# Mutating a nanobody against a PadR family regulator

The target is a PadR family transcriptional regulator from Chloroflexota.

Target sequence: MDIVILGLLMVQDLTVYQLNQAFKSGMALIYSASYGSILSAIKKLLALNEITFIELVENGRNKKIYHITEAGRAHFYQWMHADIDGNKLETMALCKVFFLGLIESDDDKKNILENIISSIIRMEESLNQLSQYLSHLQLTNEEKKLHGYQFKTLDYGIRSHGLAREWAQQLLDEL

Starting nanobody, numbered sequentially along its chain: EVQLVESGGGVVQPGGSLRLSCVASRIDVKKRLMAWYRQTPGNQRDWLATINFLGFPDYADSVKGRFTVSRDNAKNTVYLQMNSLRPEDTALYYCRDEDFDYWGQGTLVTVSS

Co-folded model of the target and the binder:
């Protein structure tokens, strides 16, 4: 959550309302956020000095306009180049690609995409190892009934990560 | 002073198309949440479409698939392309800055059967 707000503030200074609308209309297909979670993330980023704000009165409306600091920019760039841990891999990969246009260097874009691909490959290997382990279990007929559709969700996971890898490779090839 | 000036309204037959323009002064449309509304006599203004700072649009169900919001940042202008117009689309159409509640004076669209 915090890092997505930093990425949006890399684009321009924003109000909470504009942030909320970006999650509803731009990020909704990638990353879901409630208004409460946005406010909580803003509070945390303020405490870390990664964002600041000014108060602006215009046309009788008083609004806080948030601004990313140098510390916030450094955190965002560090995150863009970092490996994705196993948690929420697909979401974080999509978020990094969503913000890839903020990276000016093609070499940096290449390195970021290579790290995304490498992270996907590690997950595919893990899922394939789990699939192999489960395929060798000796299950009773009752256990097969219970787990049959659960194993189909693993198959979907393997296929979806394969698709994501191919998609990311295509982006890399287009540089 | 901030001004939003709508244009492009007129009389059109059902099934026709119109493109509305909203030219802004003293604000930068690329930095604002810009929207289109319409109003029929005796009713509240109805939200139709919004375009955010990232350029992503959002639409009311009543116009989705027929209307397209866009902007030209170099001309500081927001557009509403209206296709497959129906008599119920007859209204006064307004441009709005959602962030600071600026309104244009509106442009009239009449769809006569």
């Amino acid at each position: 959550m915090d890092i997505v707000i930093l990425g949006l503030l890399m684009v321009q200074d924003l109000t909470v309302y504009q942030l909320n609308q970006a999650f509803k209309s731009g990020m909704a297909l990638i990353y879901s956020a409630s208004y409460g979670s946005i406010l909580s993330a803003i509070k945390k980023l303020l405490a870390l000095n990664e964002i600041t704000f000014i108060e602006l009165v215009e046309n009788g409306r008083n609004k806080k306009i948030y601004h990313i600091t140098e510390a916030g920019r450094a955190h965002f760039y560090q995150w863009m180049h970092a490996d994705i841990d196993g948690n929420k891999l697909e979401t974080m990969a999509l978020c990094k690609v969503f913000f890839l246009g903020l990276i000016e260097s093609d070499d940096d874009k290449k390195n970021i995409l290579e790290n995304i691909i490498s992270s996907i490959i590690r997950m595919e290997e893990s899922l394939n190892q789990l699939s192999q382990y489960l395929s060798h279990l000796q299950l009773t007929n009752e256990e097969k009934k219970l787990h049959g559709y659960q194993f189909k969700t693993l198959d979907y996971g393997i296929r979806s990560h394969g698709l994501a890898r191919e998609w990311a490779q295509q982006l890399l090839d287009e540089l | 002073e901030v001004q939003l000036v709508e244009s492009g309204g007129g009389v059109v037959q059902p099934g026709g198309s119109l493109r509305l323009s909203c030219v802004a002064s003293r604000i930068d449309v690329k930095k604002r949440l810009m929207a289109w509304y319409r109003q029929t006599p005796g009713n509240q203004r109805d939200w139709l479409a919004t375009i955010n700072f990232l350029g992503f649009p959002d639409y009311a169900d009543s116009v989705k698939g027929r209307f397209t919001v866009s902007r030209d940042n170099a001309k500081n202008t927001v557009y509403l392309q209206m296709n497959s117009l129906r008599p119920e689309d007859t209204a006064l159409y307004y441009c709005r800055d959602e962030d600071f509640d600026y309104w244009g004076q509106g442009t009239l669209v009449t769809v006569s059967s």

Every structure and binding outcome here is a prediction, untested by experiment.

## Round 1: D99S/F100K

D99S/F100K is predicted to destabilize the complex severely. In the starting binder's CDR3, Asp99 hydrogen-bonds to target Gln18, while Phe100 rests against target Leu56, Glu58, Arg61 and Lys63. The variant has no reliable pose. Placing lysine beside two basic target residues may be costly, but either mutation could be responsible. The starting design remains the current lead.

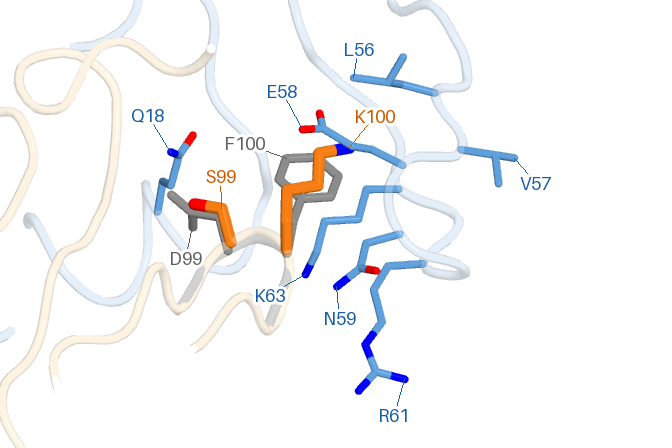
D99S/F100K overlaid on the lead's pose near target Gln18, Glu58, Arg61 and Lys63, with old side chains gray, new ones orange and target residues blue. In every panel, a dashed line is a polar contact in that particular model; the discussion ignores those that don't recur across predictions.

## Round 2: F53L

F53L registers as a large predicted regression from the current lead. The ring of Phe53, in CDR2, sits against target Leu8, Val11, Gln12, Leu14 and Ala22, a mostly nonpolar patch. With leucine, the binder cannot be placed confidently, suggesting that hydrophobicity alone is not enough.

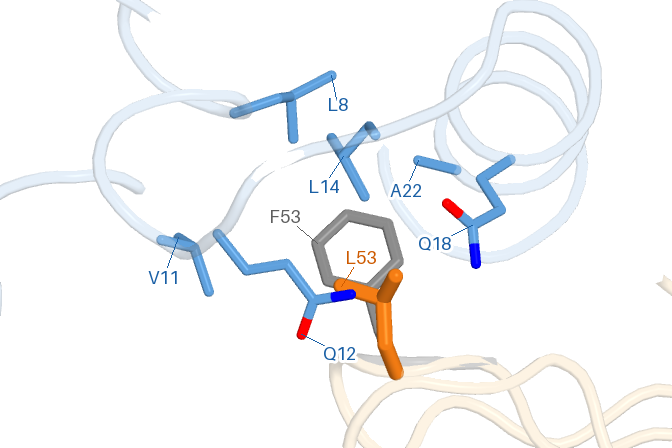
F53L overlaid on the lead's pose, beside target Leu8, Val11 and Leu14.

## Round 3: F53N

As I read the prediction, F53N is a heavy loss for binding. A small polar amide replaces the ring facing target Val11 and Leu14, and no dependable pose emerges. Asparagine probably covers too little of this patch and is costly to bury.

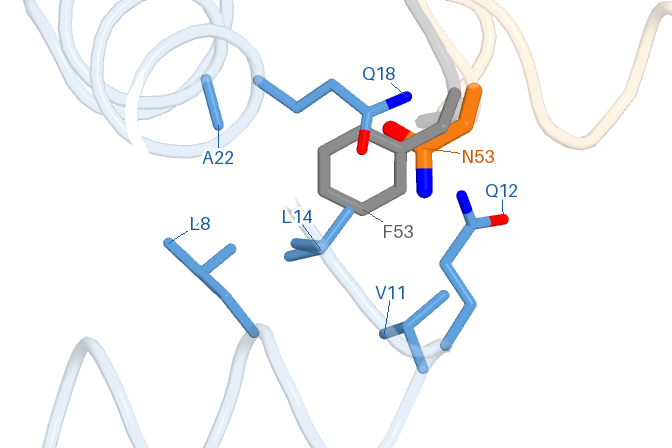
F53N overlaid on the lead's pose, beside target Val11, Leu14 and Ala22.

## Round 4: D99E/F100H

With D99E/F100H in place, the modelled binder appears to roughly match the current lead. Binder Glu99 gives up target Gln18 and Lys63, instead hydrogen-bonding to Thr15 and touching Tyr17. Binder His100 covers less of the target than phenylalanine, but keeps the backbone bond to Asn59 and adds a hydrogen bond to Glu58. The gains may offset the losses, and the pair is not carried forward.

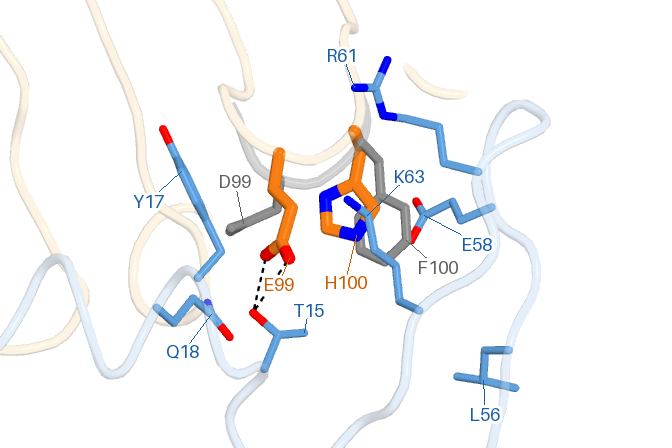
D99E/F100H with target Thr15, Tyr17, Gln18 and Glu58.

## Round 5: N52S/F53L

As a variant of the current lead, N52S/F53L is expected to be a far weaker binder. Binder Asn52 only grazes target Gln21, Ala22, Ser25 and Gly26, and the variant has no trustworthy pose. F53L alone already fares this badly, so serine offers no evident rescue.

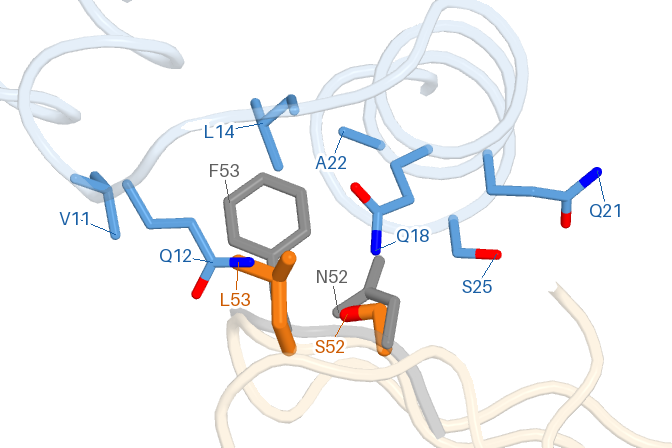
N52S/F53L overlaid on the lead's pose, near target Val11, Gln21, Ala22 and Ser25.

## Round 6: F56V/F100L

The computed outcome of F56V/F100L is a less stable complex. Phe56, in CDR2, lies against target Ser25, Gly26 and Phe98, whereas valine makes no consistent contact. Binder Leu100 keeps target Arg61 and Lys63 but loses Leu56, Glu58 and Asn59. Smaller side chains plausibly cover less surface, though the pose also changes, making blame hard to assign.

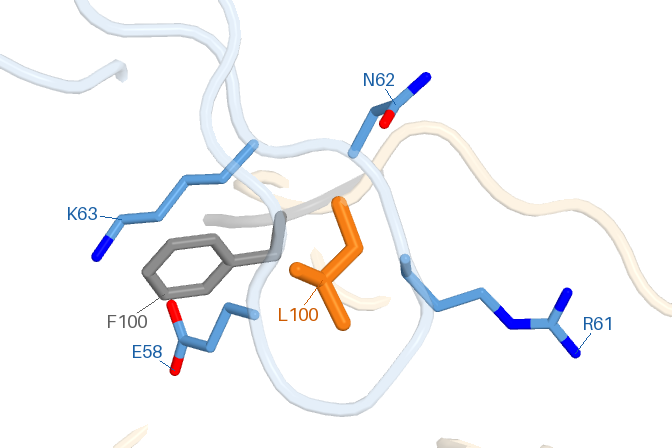
F100L near target Glu58, Arg61 and Lys63, with the old binder overlaid on the new pose.

## Round 7: P57L/F100Y

P57L/F100Y comes in as a predicted step back from the current lead. Pro57, in CDR2, brushes target Ser25, and leucine has no lasting contact. Binder Tyr100 retains target Glu58, Asn59 and Lys63 but loses Leu56 and Arg61. That reduced packing may matter, although the two mutations cannot be separated here.

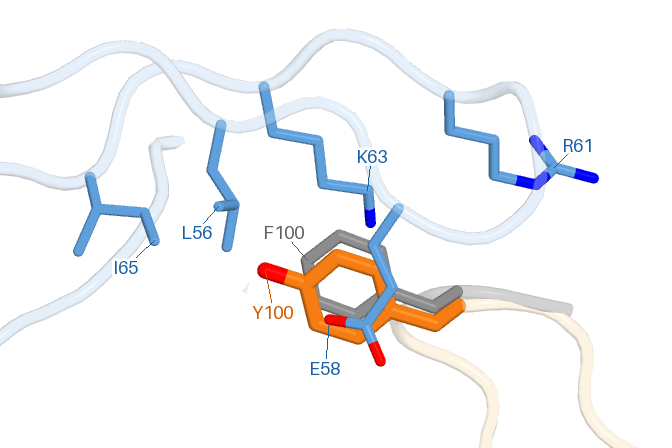
F100Y with target Leu56, Glu58, Arg61 and Lys63.

## Round 8: F53Y

I read F53Y as a major loss for predicted binding. Tyrosine adds only a hydroxyl to the binder's ring, yet the pose becomes uncertain. The nonpolar patch around target Leu8, Val11 and Leu14 may offer that group neither room nor a partner.

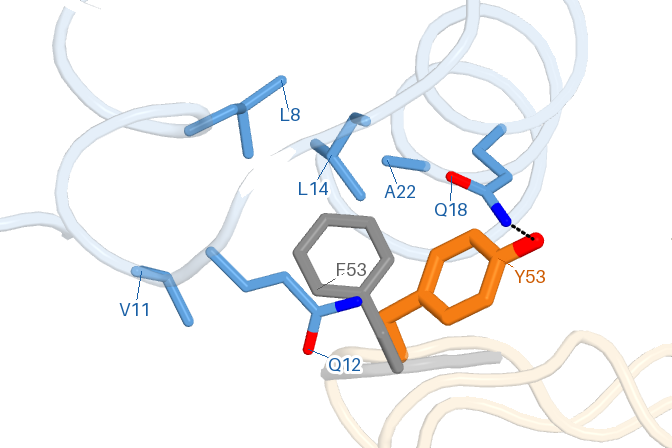
F53Y with target Leu8, Val11, Leu14 and Ala22.

## Round 9: F56S

With F56S in place, the binder is predicted to fall far short of the current lead. Serine removes the ring that meets target Ser25, Gly26 and Phe98, and no convincing pose remains. This single mutation suggests that bulky, nonpolar packing matters here too.

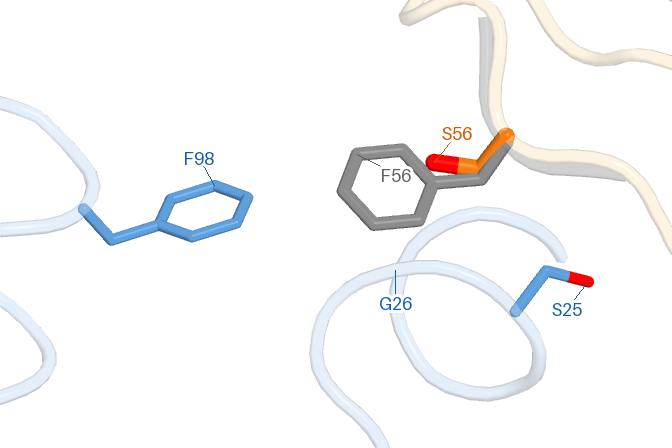
F56S overlaid on the lead's pose, beside target Ser25, Gly26 and Phe98.

## Round 10: F53W/D58E

The F53W/D58E variant is computed to bind much more weakly than the current lead. Binder Asp58 only skims target Ser25, while Phe53 is closely engaged with the target. The variant cannot be positioned reliably. Tryptophan may be too large for the patch, though D58E could contribute.

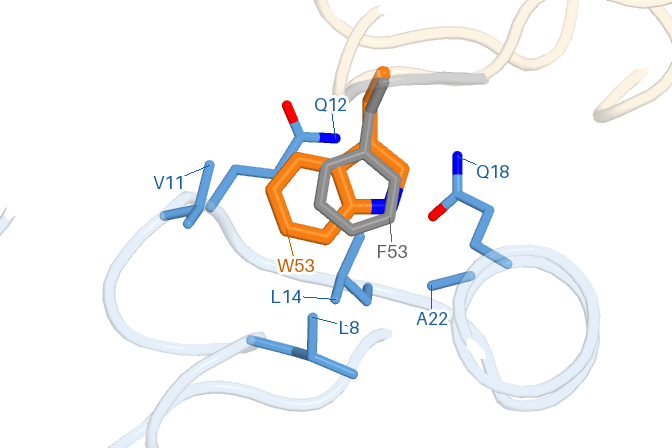
F53W overlaid on the lead's pose, beside target Leu8, Val11 and Leu14.

## Round 11: K31R/R32A

K31R/R32A destabilizes the modelled complex. In CDR1, Arg31 preserves lysine's backbone hydrogen bonds to target Gln12 and Gln18. Binder Ala32, however, loses arginine's salt bridge to target Glu58 and merely grazes Gln18. The missing charge pair is the likelier cause, and a new hydrogen bond from binder Asp99 to target Thr15 does not compensate. The starting design still leads.

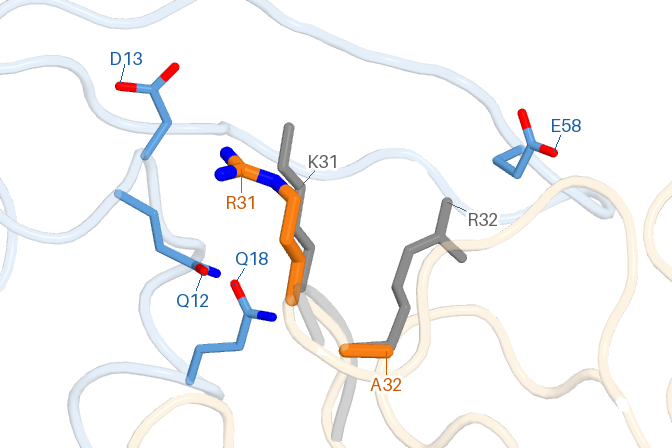
K31R/R32A with target Gln12, Gln18 and Glu58.

## Round 12: E98S

E98S registers as a predicted improvement and becomes the current lead. At this CDR3 position, both glutamate and serine make only faint contact with target Tyr17, so the contacts do not explain the gain. Removing a charge at the interface's edge might help.

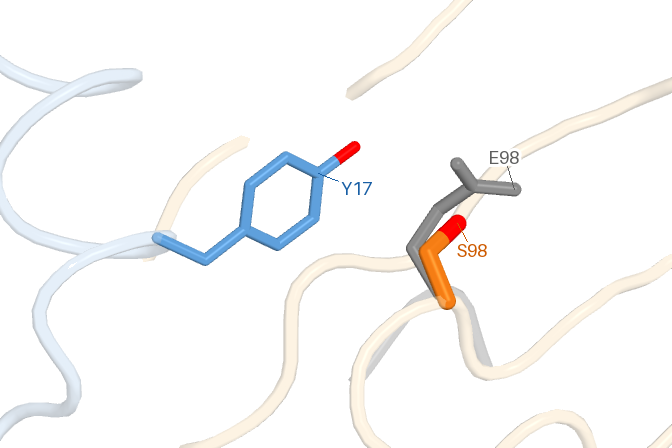
E98S beside target Tyr17.

## Round 13: L33T/S98I

The way I see it, L33T/S98I is a gain for predicted binding. Thr33, in CDR1, keeps leucine's contacts with target Tyr17 and Gln21, and binder Ile98 now rests against that tyrosine. Elsewhere, binder Asn52 gains a hydrogen bond to the backbone of target Ser25, while binder Phe53 and Leu54 reach target Gln18 and Ala22, respectively. The binder may be seating more closely, though neither mutation can take sole credit. Both enter the current lead.

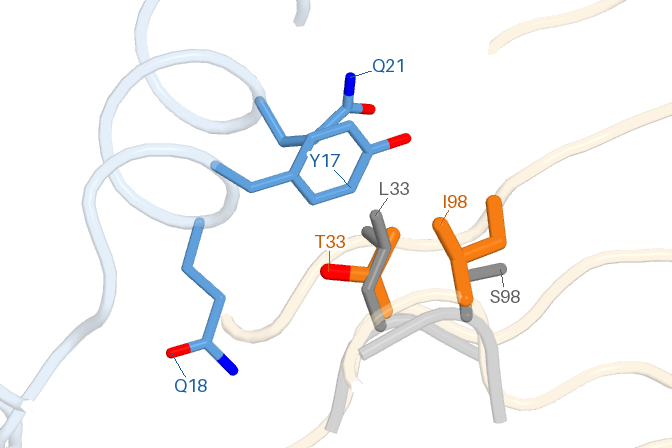
L33T/S98I with target Tyr17, Gln18 and Gln21.

## Round 14: D28T/I98S

With D28T/I98S in place, the binder is expected to outbind the current lead. Position 28, in CDR1, has no persistent target contact before or after. The restored binder Ser98 now lies against target Tyr17, so that contact apparently does not need isoleucine's bulk. The contacts leave the gain unexplained, and both mutations are carried forward.

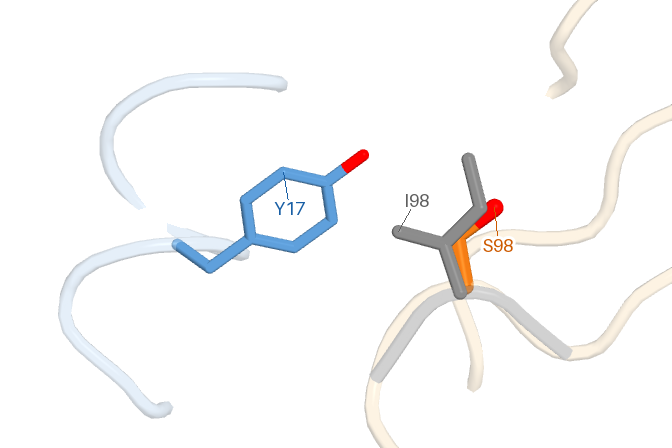
I98S beside target Tyr17.

## Round 15: T33I

As a variant of the current lead, T33I is predicted to be a weaker binder and is dropped. Isoleucine keeps target Tyr17 and Gln21 and adds Gln18, but the lead's backbone hydrogen bond from binder Pro57 to target Ser25 disappears. A larger side chain here may hold CDR2 away from the target, which would also fit the gain when threonine replaces leucine in round 13.

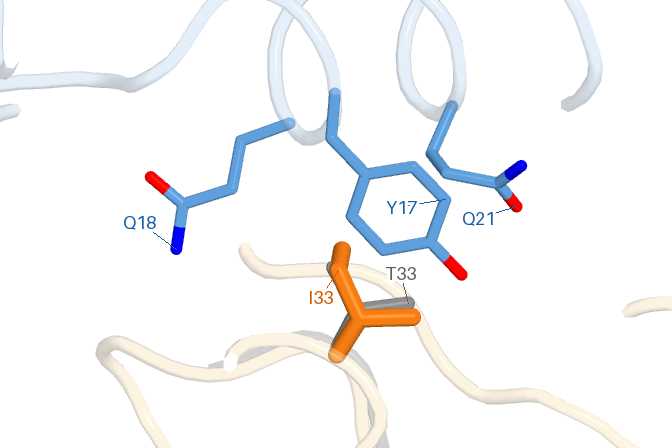
T33I with target Tyr17, Gln18 and Gln21.

## Round 16: P57L

The predicted outcome of P57L is a less stable complex, so the current lead stands. Leucine loses proline's backbone hydrogen bond to target Ser25 and only brushes that residue. Binder Asn52 also loses its bond to the same serine, and binder Leu54 leaves target Phe98. Proline's rigidity probably helps hold CDR2 in shape, consistent with round 7.

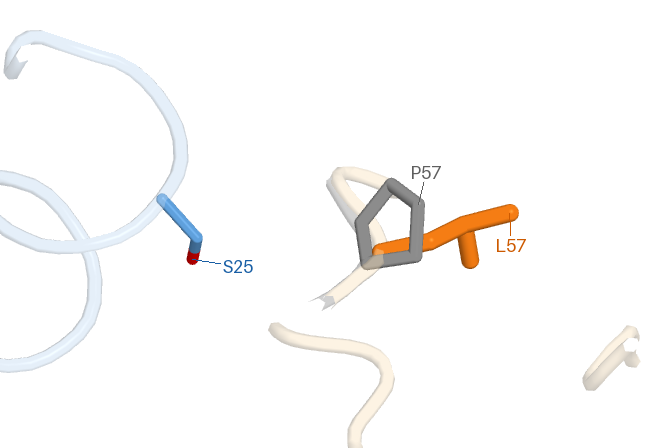
P57L beside target Ser25.

## The best design and what the target wants

The best design comes from round 14 and carries D28T/L33T/E98S relative to the start. It is predicted to bind far better than the starting nanobody, with a confidently modelled interface.

Final sequence: EVQLVESGGGVVQPGGSLRLSCVASRITVKKRTMAWYRQTPGNQRDWLATINFLGFPDYADSVKGRFTVSRDNAKNTVYLQMNSLRPEDTALYYCRDSDFDYWGQGTLVTVSS

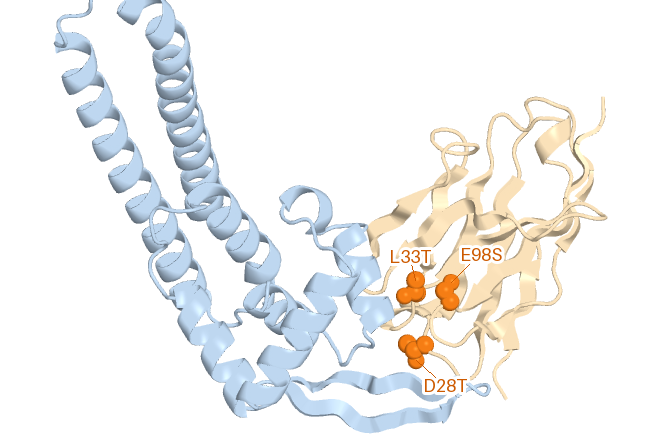
The final complex, with the target pale blue, the binder pale orange and side chains that differ from the start as orange spheres.

The predictions favor a hydrophobic CDR2, with Phe53 against target Val11, Leu14 and Ala22, and binder Leu54 and Phe56 against target Phe98. Position 53 looks especially demanding, since every variant replacing its phenylalanine fares far worse. Binder Asn52 and Pro57 support this loop through hydrogen bonds to target Ser25.

They also favor complementing the target's charged stretch from Glu58 to Lys63. Binder Arg32 and Tyr102 engage target Glu58, binder Asp101 pairs with target Arg61, and binder Phe100 supplies a flat packing surface. Binder Asp99 and the backbone of Lys31 hydrogen-bond to target Gln18. Glutamate and histidine together are tolerated at binder positions 99 and 100. The roles of binder Leu54, Asp101 and Tyr102 rest on modelled contacts alone.

Beside target Tyr17, the predictions favor small, neutral side chains, as in binder Thr33 and Ser98. Binder Thr28 accompanies them, with its own contribution unresolved. The predictions disfavor replacing the binder's Phe53 or Pro57, shrinking Phe56, enlarging Thr33 and, probably, removing the charge of Arg32.